# Varying a nanobody against a Christensenella transposon-transfer assisting protein

The target, transposon-transfer assisting protein from Christensenella: MEYFTVEETNIICIYDIRTRAGLLRDLRAAIMDVYDPELKEIFRTAIRKLEHLTDSEYLELAPGLVPADDLEVEA

The starting nanobody binder, numbered sequentially along its chain: DVQLVESGGGLVNPGGSLRLSCAASGRTISNADVGWFRQAPGKEREFVVAIILGRITRDAVSLEGRFTISRDNAKNTVYLQINSLRPEDTAVYYCASGERHSLLGFRRASGYDYWGQGTLVTVSS

Modelled complex:
Amino acid sequence: MEYFTVEETNIICIYDIRTRAGLLRDLRAAIMDVYDPELKEIFRTAIRKLEHLTDSEYLELAPGLVPADDLEVEA
Amino acid sequence: DVQLVESGGGLVNPGGSLRLSCAASGRTISNADVGWFRQAPGKEREFVVAIILGRITRDAVSLEGRFTISRDNAKNTVYLQINSLRPEDTAVYYCASGERHSLLGFRRASGYDYWGQGTLVTVSS
Repeated sequence: MEYFTVEETNIICIYDIRTRAGLLRDLRAAIMDVYDPELKEIFRTAIRKLEHLTDSEYLELAPGLVPADDLEVEA
Repeated sequence: DVQLVESGGGLVNPGGSLRLSCAASGRTISNADVGWFRQAPGKEREFVVAIILGRITRDAVSLEGRFTISRDNAKNTVYLQINSLRPEDTAVYYCASGERHSLLGFRRASGYDYWGQGTLVTVSS
């Protein structure tokens, strides 16, 4: 079972996924420009899940973070 | 009516720098996703870098940090700073902006609704 959903992975993979801290910084800034409530909840949940990981745990998950090429998400 | 106009292209020596501009009219780009693409002779149009939901993307084409996107909301203009220019950076550079955000499609030309006519960057060999 994947830790992130497909929708969460897609928003994560917009940005630099090399470090947990850098990704959190980008997502925390990006969510401020999200006005659609369903999309905002996806961002909020991804941020919360990243906050609950250690940097080590994140680095073990990061190689599996690939975007779903056949999905489009509208904001 | 939306228009995007790129400028700042030209002939440069290897190792040099250029700043490209993308001036927008007919819409405010401060609340829009904006991307830079390039097309070298004989190649497909290639994604360079974008601002998506106000944050800069990073991917393999953004290439060792040589390409930096920024914007000036007061001038309704987006910039592409290109450093450490190499002959393989020779291409027509395009800016693009979308009415809708496709968070999966921002790396594809089809993810953008408005395009400039492009500005040519030539890096001498």

All structures and binding changes here are computed predictions, not measurements.

## I56V+R107I

Is it true that I56V+R107I would leave binding unaffected?

Prediction: No, binding is expected to drop. The template, meaning the best design so far, remains the starting sequence.

In the binder's CDR2 loop, I56 only grazes target Y15, while R107 in CDR3 hydrogen-bonds to the backbone of target C13. An isoleucine side chain cannot donate such a bond, which may matter. However, the variant has no reliable placement on the target, and either replacement could be responsible.

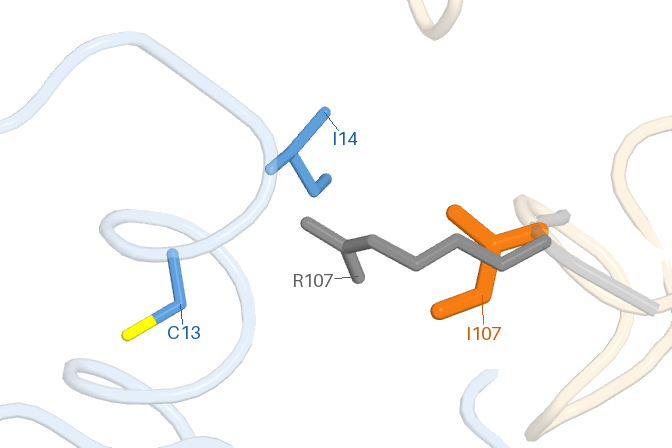
R107I laid onto the template's pose, with the old side chain gray, the new one orange, and target C13 and I14 blue. Here and below, any dashes link polar atoms that lie close in one sampled model; the discussion ignores those that don't recur across predictions.

## A32D+T57V

How does A32D+T57V alter the way the binder recognises the target?

Prediction: Modelled recognition worsens, so the template stays.

Binder A32 in CDR1 has no stable target contact, while T57 in CDR2 rests against target I14. Valine keeps threonine's shape but lacks its hydroxyl, and aspartate adds negative charge to a binder facing an acidic target. Either could hurt, but the variant's position is too uncertain to tell.

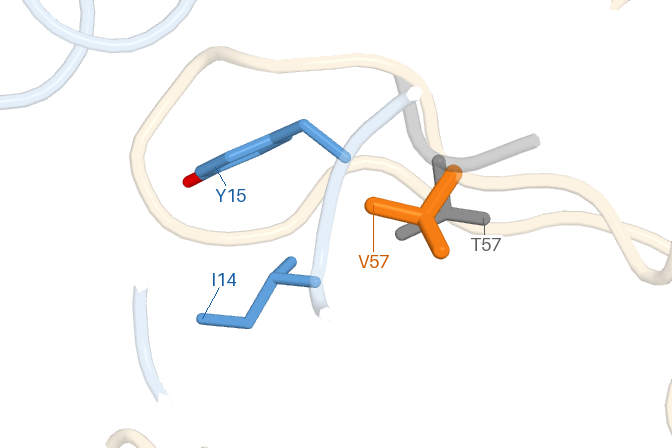
T57V laid onto the template's pose, beside target I14 and Y15.

## L53G+H101F

Briefly: what does L53G+H101F do to binding?

Prediction: It impairs computed binding and is not kept.

Binder L53 in CDR2 sits against a hydrophobic patch formed by target A30, V34 and F43, whereas H101 in CDR3 has no lasting contact. Glycine leaves no side chain to cover that patch. This could explain why the variant finds no convincing fit, though H101F may contribute.

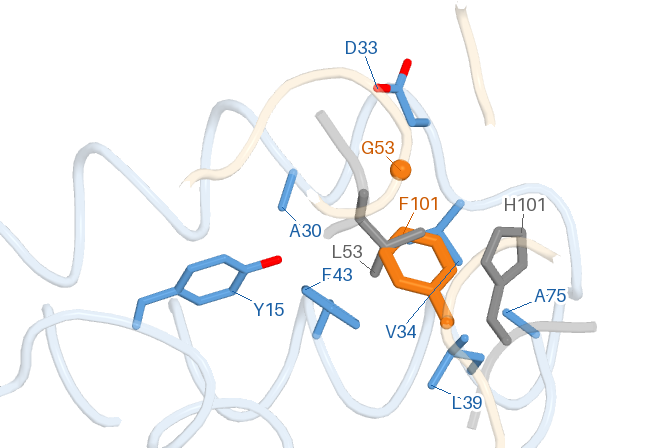
L53G+H101F laid onto the template's pose, with target A30, V34, L39 and F43.

## L53I+R107H

Would L53I+R107H make the binder better?

Prediction: Probably not; it looks worse, and the template stands.

Isoleucine is hydrophobic like leucine but branches closer to the backbone, so it may fit target A30, V34 and F43 less well. Histidine is shorter than arginine and may fail to reach the backbone of target C13. With no dependable model of this complex, both ideas remain inferences.

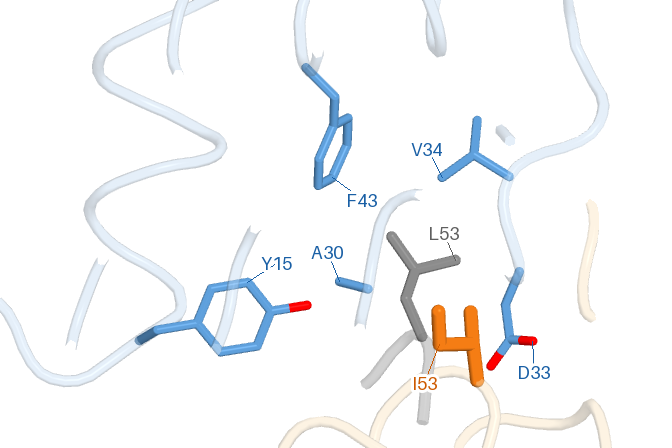
L53I laid onto the template's pose, facing target A30, V34 and F43.

## L53N

How does L53N fare against the target compared with the template?

Prediction: It fares worse, and leucine stays.

This variant isolates binder position 53. Asparagine is close to leucine in size, but its polar amide is a poor partner for target A30, V34 and F43. The binder can no longer be placed reliably, which suggests that leucine's hydrophobic contact helps anchor it.

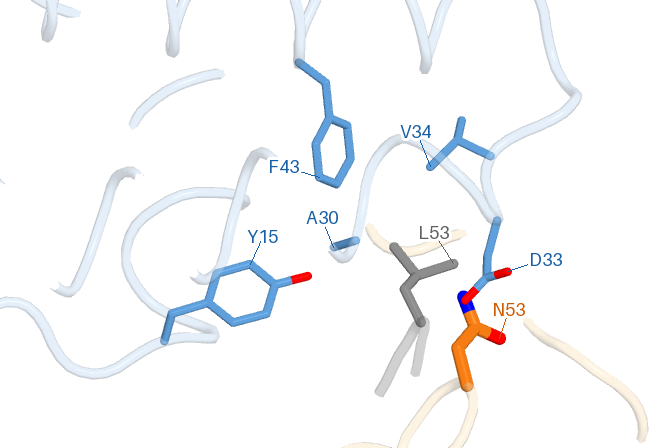
L53N near target Y15, A30, V34 and F43.

## L53G+H101L

Does L53G+H101L make this nanobody a weaker binder?

Prediction: Yes, it is modelled as weaker and is set aside.

The binder again loses the side chain that covers target A30, V34 and F43, and its placement becomes uncertain. Like phenylalanine before it, leucine at binder position 101 does not rescue a design carrying L53G.

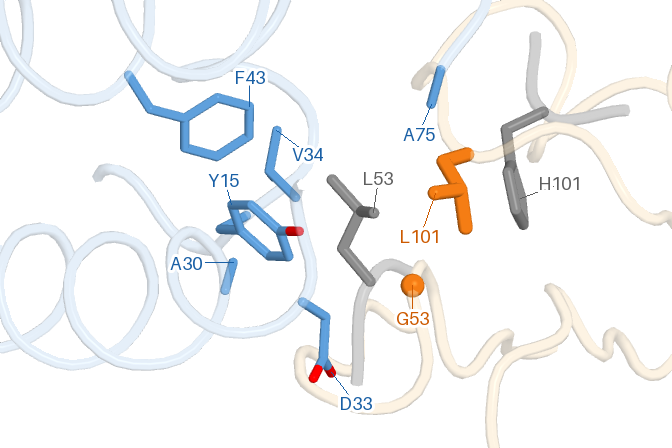
L53G+H101L laid onto the template's pose, with target A30, V34, F43 and A75.

## G111D

Is it true that G111D would leave binding unaffected?

Prediction: No, binding is expected to drop, so glycine stays.

Binder G111 in CDR3 has no consistent target contact, so direct contacts do not explain why the variant lacks a credible pose. Glycine may permit a loop shape that aspartate resists, or the added negative charge may be unwelcome.

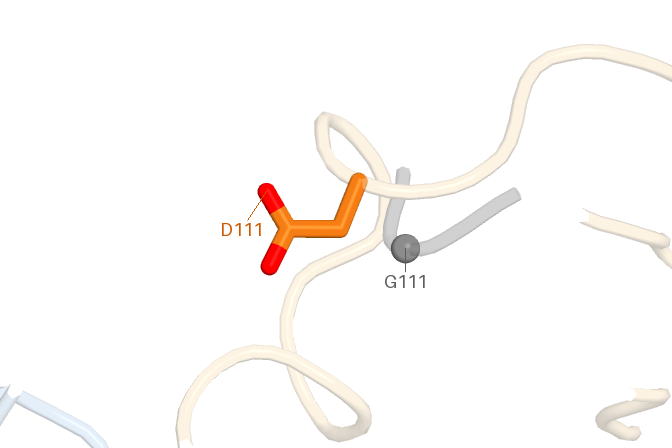
G111D, with no target residue close enough to be drawn.

## T57S+L103I

How does T57S+L103I alter recognition of the target?

Prediction: Modelled recognition improves, and this variant becomes the template.

Binder L103 in CDR3 lies against target I14 and L39, and I103 also reaches target F43. In CDR2, the smaller S57 only brushes target I14, where threonine sat more snugly. The binder shifts on the target, and its R100 gains a salt bridge to target D33. Fuller hydrophobic contact and the new charge pair could explain the gain, but neither replacement can take sole credit.

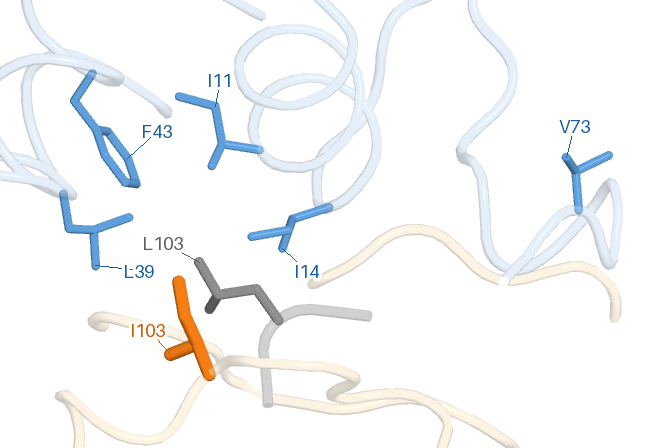
L103I among target I11, I14, L39 and F43.

## F106L

Briefly: what does F106L do to binding?

Prediction: It impairs computed binding, and phenylalanine stays.

Binder F106 in CDR3 leans on target I14, whereas L106 holds no stable contact. Leucine is hydrophobic too, but apparently lacks the ring's reach. The salt bridge from binder R100 to target D33 also disappears, so a single replacement can disturb contacts elsewhere.

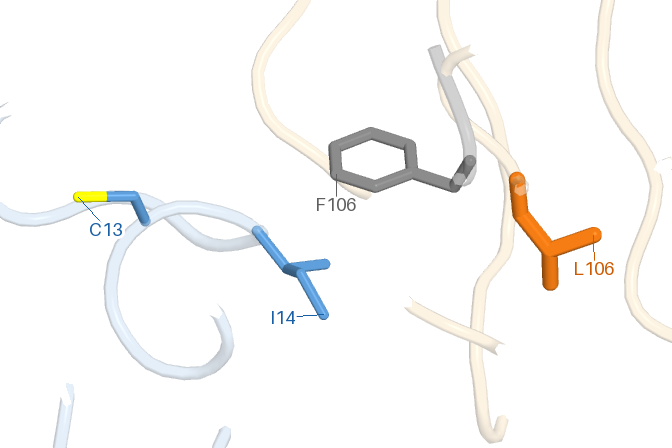
F106L beside target C13 and I14.

## I103L+F106Y

Would I103L+F106Y make the binder better?

Prediction: Probably not; it looks worse, and neither replacement is kept.

The contacts do not explain this result. The restored binder L103 still meets target I14, L39 and F43, so reaching F43 is not unique to isoleucine, and Y106 still meets target I14. Tyrosine's hydroxyl may be costly to bury, or leucine may fit less closely.

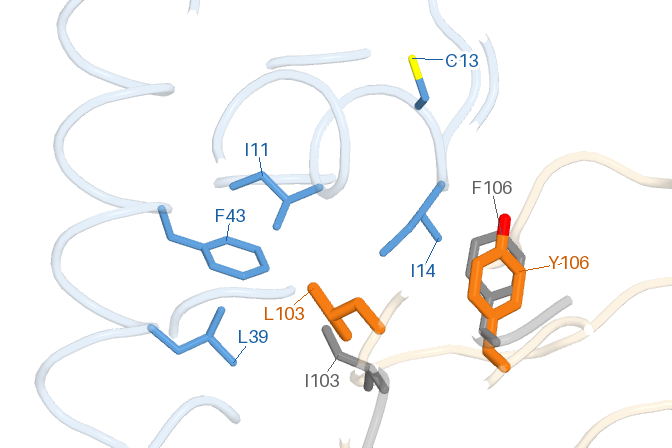
I103L+F106Y with target I14, L39 and F43.

## I52T+R107E

How does I52T+R107E fare compared with the template?

Prediction: It fares far worse and is dropped.

Binder I52 in CDR2 presses against target I14 and makes a backbone hydrogen bond with target Y15. Threonine offers less hydrophobic surface there. At binder position 107, a glutamate side chain cannot donate arginine's hydrogen bond to the target C13 backbone, and it may repel nearby target D69 and D70. Both are plausible costs, although the variant yields no trustworthy pose.

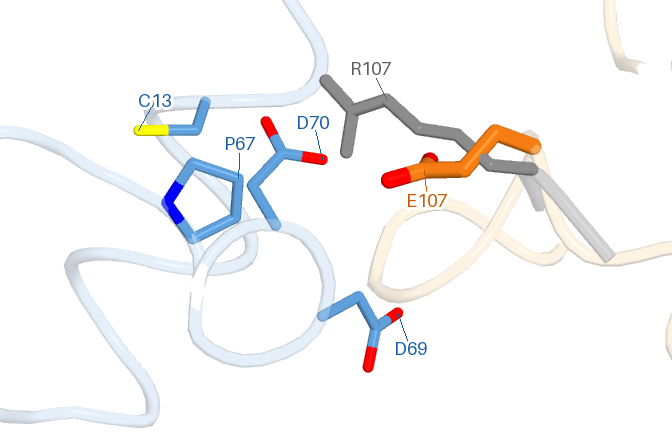
R107E laid onto the template's pose, near target C13, P67, D69 and D70.

## R55N+G105H

Does R55N+G105H make this nanobody a weaker binder?

Prediction: Yes, it is expected to be far weaker, so the template holds.

Binder R55 in CDR2 lies along target Y15, D26, A29 and A30 and forms a salt bridge with D26. Asparagine has neither its length nor its charge. Binder G105 has no lasting contact, but histidine there might strain CDR3. The variant's placement is unresolved, and the two effects cannot be separated.

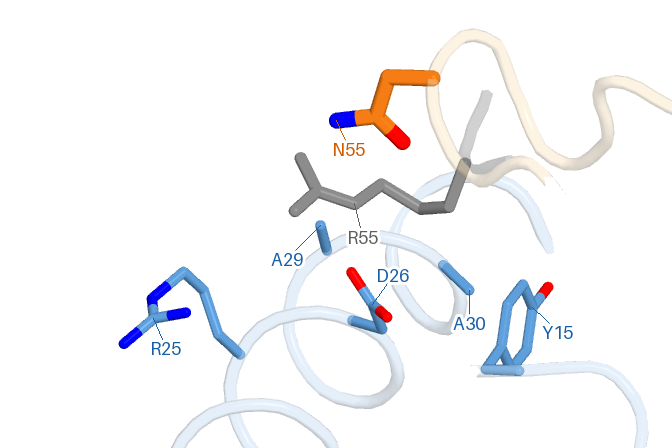
R55N laid onto the template's pose, with target Y15, D26, A29 and A30.

## A32Y+D33N

Is it true that A32Y+D33N in the binder would leave binding unaffected?

Prediction: No, binding is expected to rise, and this variant becomes the template.

Neither CDR1 position touches the target consistently, before or after, so contacts offer no explanation. Removing the negative charge of binder D33 might suit the acidic target, or tyrosine might support the neighbouring loops.

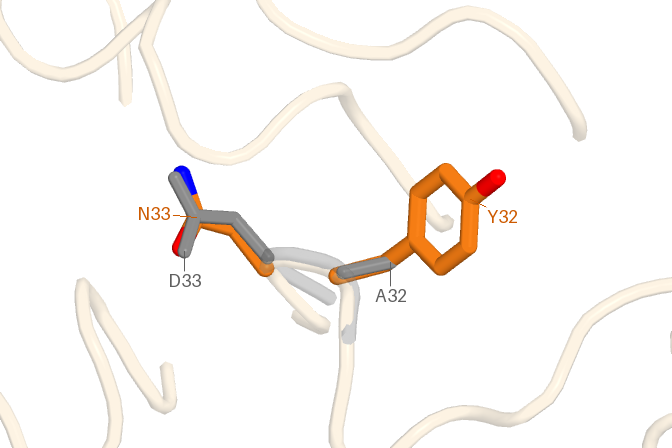
A32Y+D33N in the binder, with no target residue near enough to be drawn.

## R100K

How does R100K alter recognition of the target?

Prediction: Modelled recognition improves, and K100 joins the template.

At this CDR3 position, arginine and lysine both lie against target D33 and form a salt bridge with it. Elsewhere, binder S57 loses its contact with target I14. Nothing in these contacts accounts for the gain, though lysine's compact charged tip may suit the local geometry better.

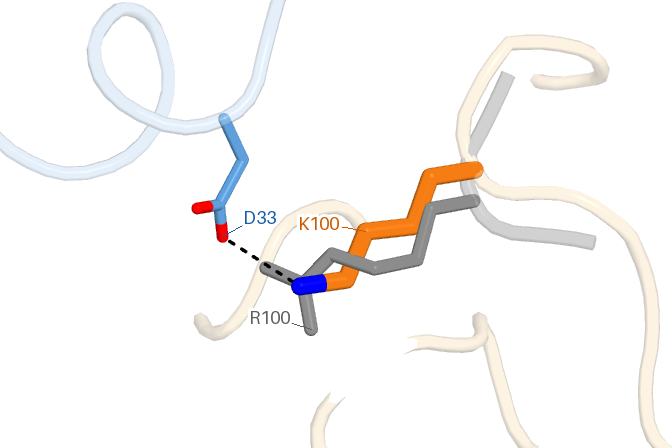
R100K beside target D33.

## R55H+K100R

Briefly: what does R55H+K100R do to binding?

Prediction: It greatly impairs computed binding and is not kept.

Histidine is shorter than arginine and mostly neutral, so it is unlikely to preserve the salt bridge from binder R55 to target D26. K100R also undoes the previous gain. Because earlier designs with R100 do settle on the target and this variant has no reliable fit, R55H is the likelier main cause.

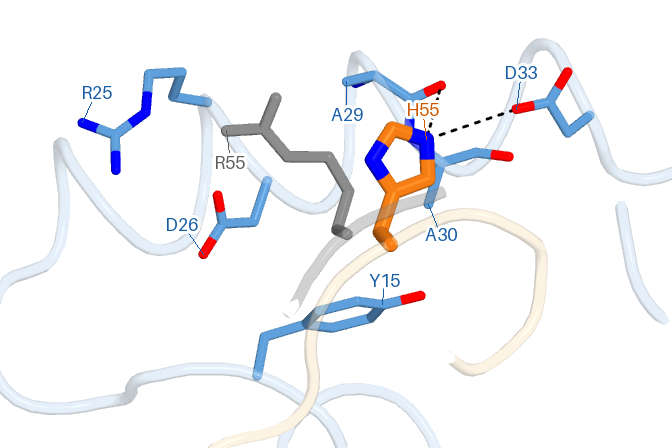
R55H near target Y15, D26, A29 and A30.

## R58S+R107Y

Would R58S+R107Y make the binder better?

Prediction: Probably not; it looks far worse, and both arginines stay.

In the template, binder R58 in CDR2 shares a backbone-to-backbone hydrogen bond with target I14 and rests against target Y15 and D16. S58 keeps only the hydrogen bond. Binder Y107 preserves the bond to the target C13 backbone and touches target P67 and D69, but loses the salt bridge that R107 makes with D69. The backbone bonds survive, so the loss plausibly comes from side-chain contacts and positive charge.

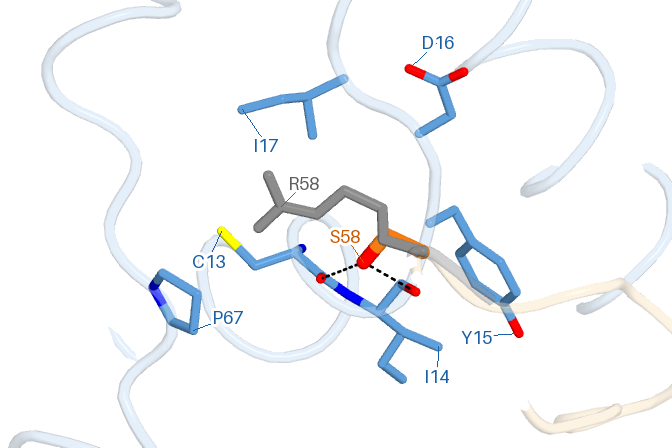
R58S beside target I14, Y15 and D16.

## I52V+L53G

How does I52V+L53G fare compared with the template?

Prediction: It fares far worse, and the template is unchanged.

Valine trims the binder side chain that meets target I14. Glycine removes the one that, in this template, covers target A30, D33, V34 and F43. No convincing complex emerges, consistent with the other variants that replace L53, although the share due to I52V is unknown.

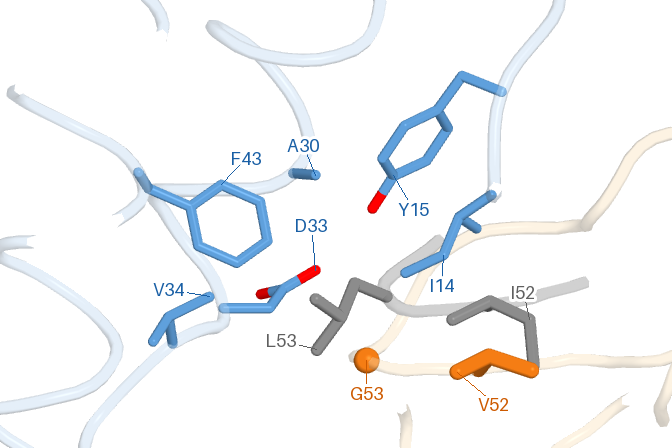
I52V+L53G with target I14, Y15, A30, V34 and F43.

## The final design and what the target wants

The best design carries A32Y+D33N+T57S+R100K+L103I. It is predicted to bind far better than the start, with moderate confidence in its modelled interface.

Final sequence: DVQLVESGGGLVNPGGSLRLSCAASGRTISNYNVGWFRQAPGKEREFVVAIILGRISRDAVSLEGRFTISRDNAKNTVYLQINSLRPEDTAVYYCASGEKHSILGFRRASGYDYWGQGTLVTVSS

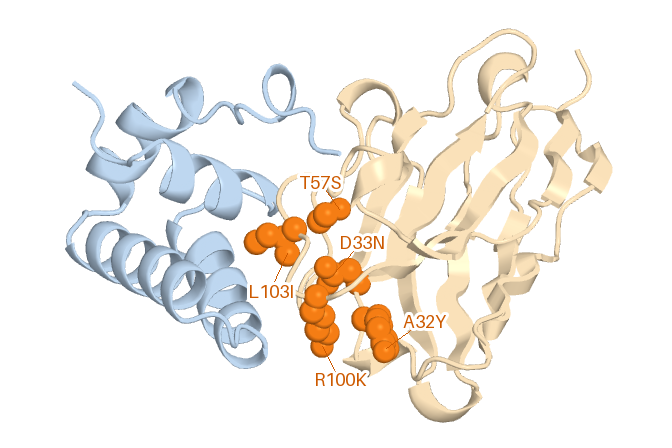
The whole final complex, with the target pale blue, the binder pale orange and the side chains that differ from the start as orange spheres.

The predictions favor a hydrophobic centre. Binder I52, I103 and F106 gather around target I14, with I103 extending to target L39 and F43, while binder L53 covers target A30, V34 and F43. Single replacements support leucine over asparagine at 53 and phenylalanine over leucine at 106.

Around that centre, they favor long, positively charged side chains facing aspartates: binder R55 with target D26, K100 with target D33, and R107 with target D69. Lysine does better than arginine at 100. Binder R58 lies against target Y15 and D16, and hydrogen bonds involving the backbone link the binder to target C13, I14, Y15 and D69.

T57S+L103I and A32Y+D33N are supported only as pairs, and the evidence for I52, R55, R58 and R107 also comes from paired replacements. Within those limits, the predictions favor keeping these residues along with binder G111. They disfavor shrinking the hydrophobic side chains or making them polar, giving up the positive charges at the interface, and adding acidic residues.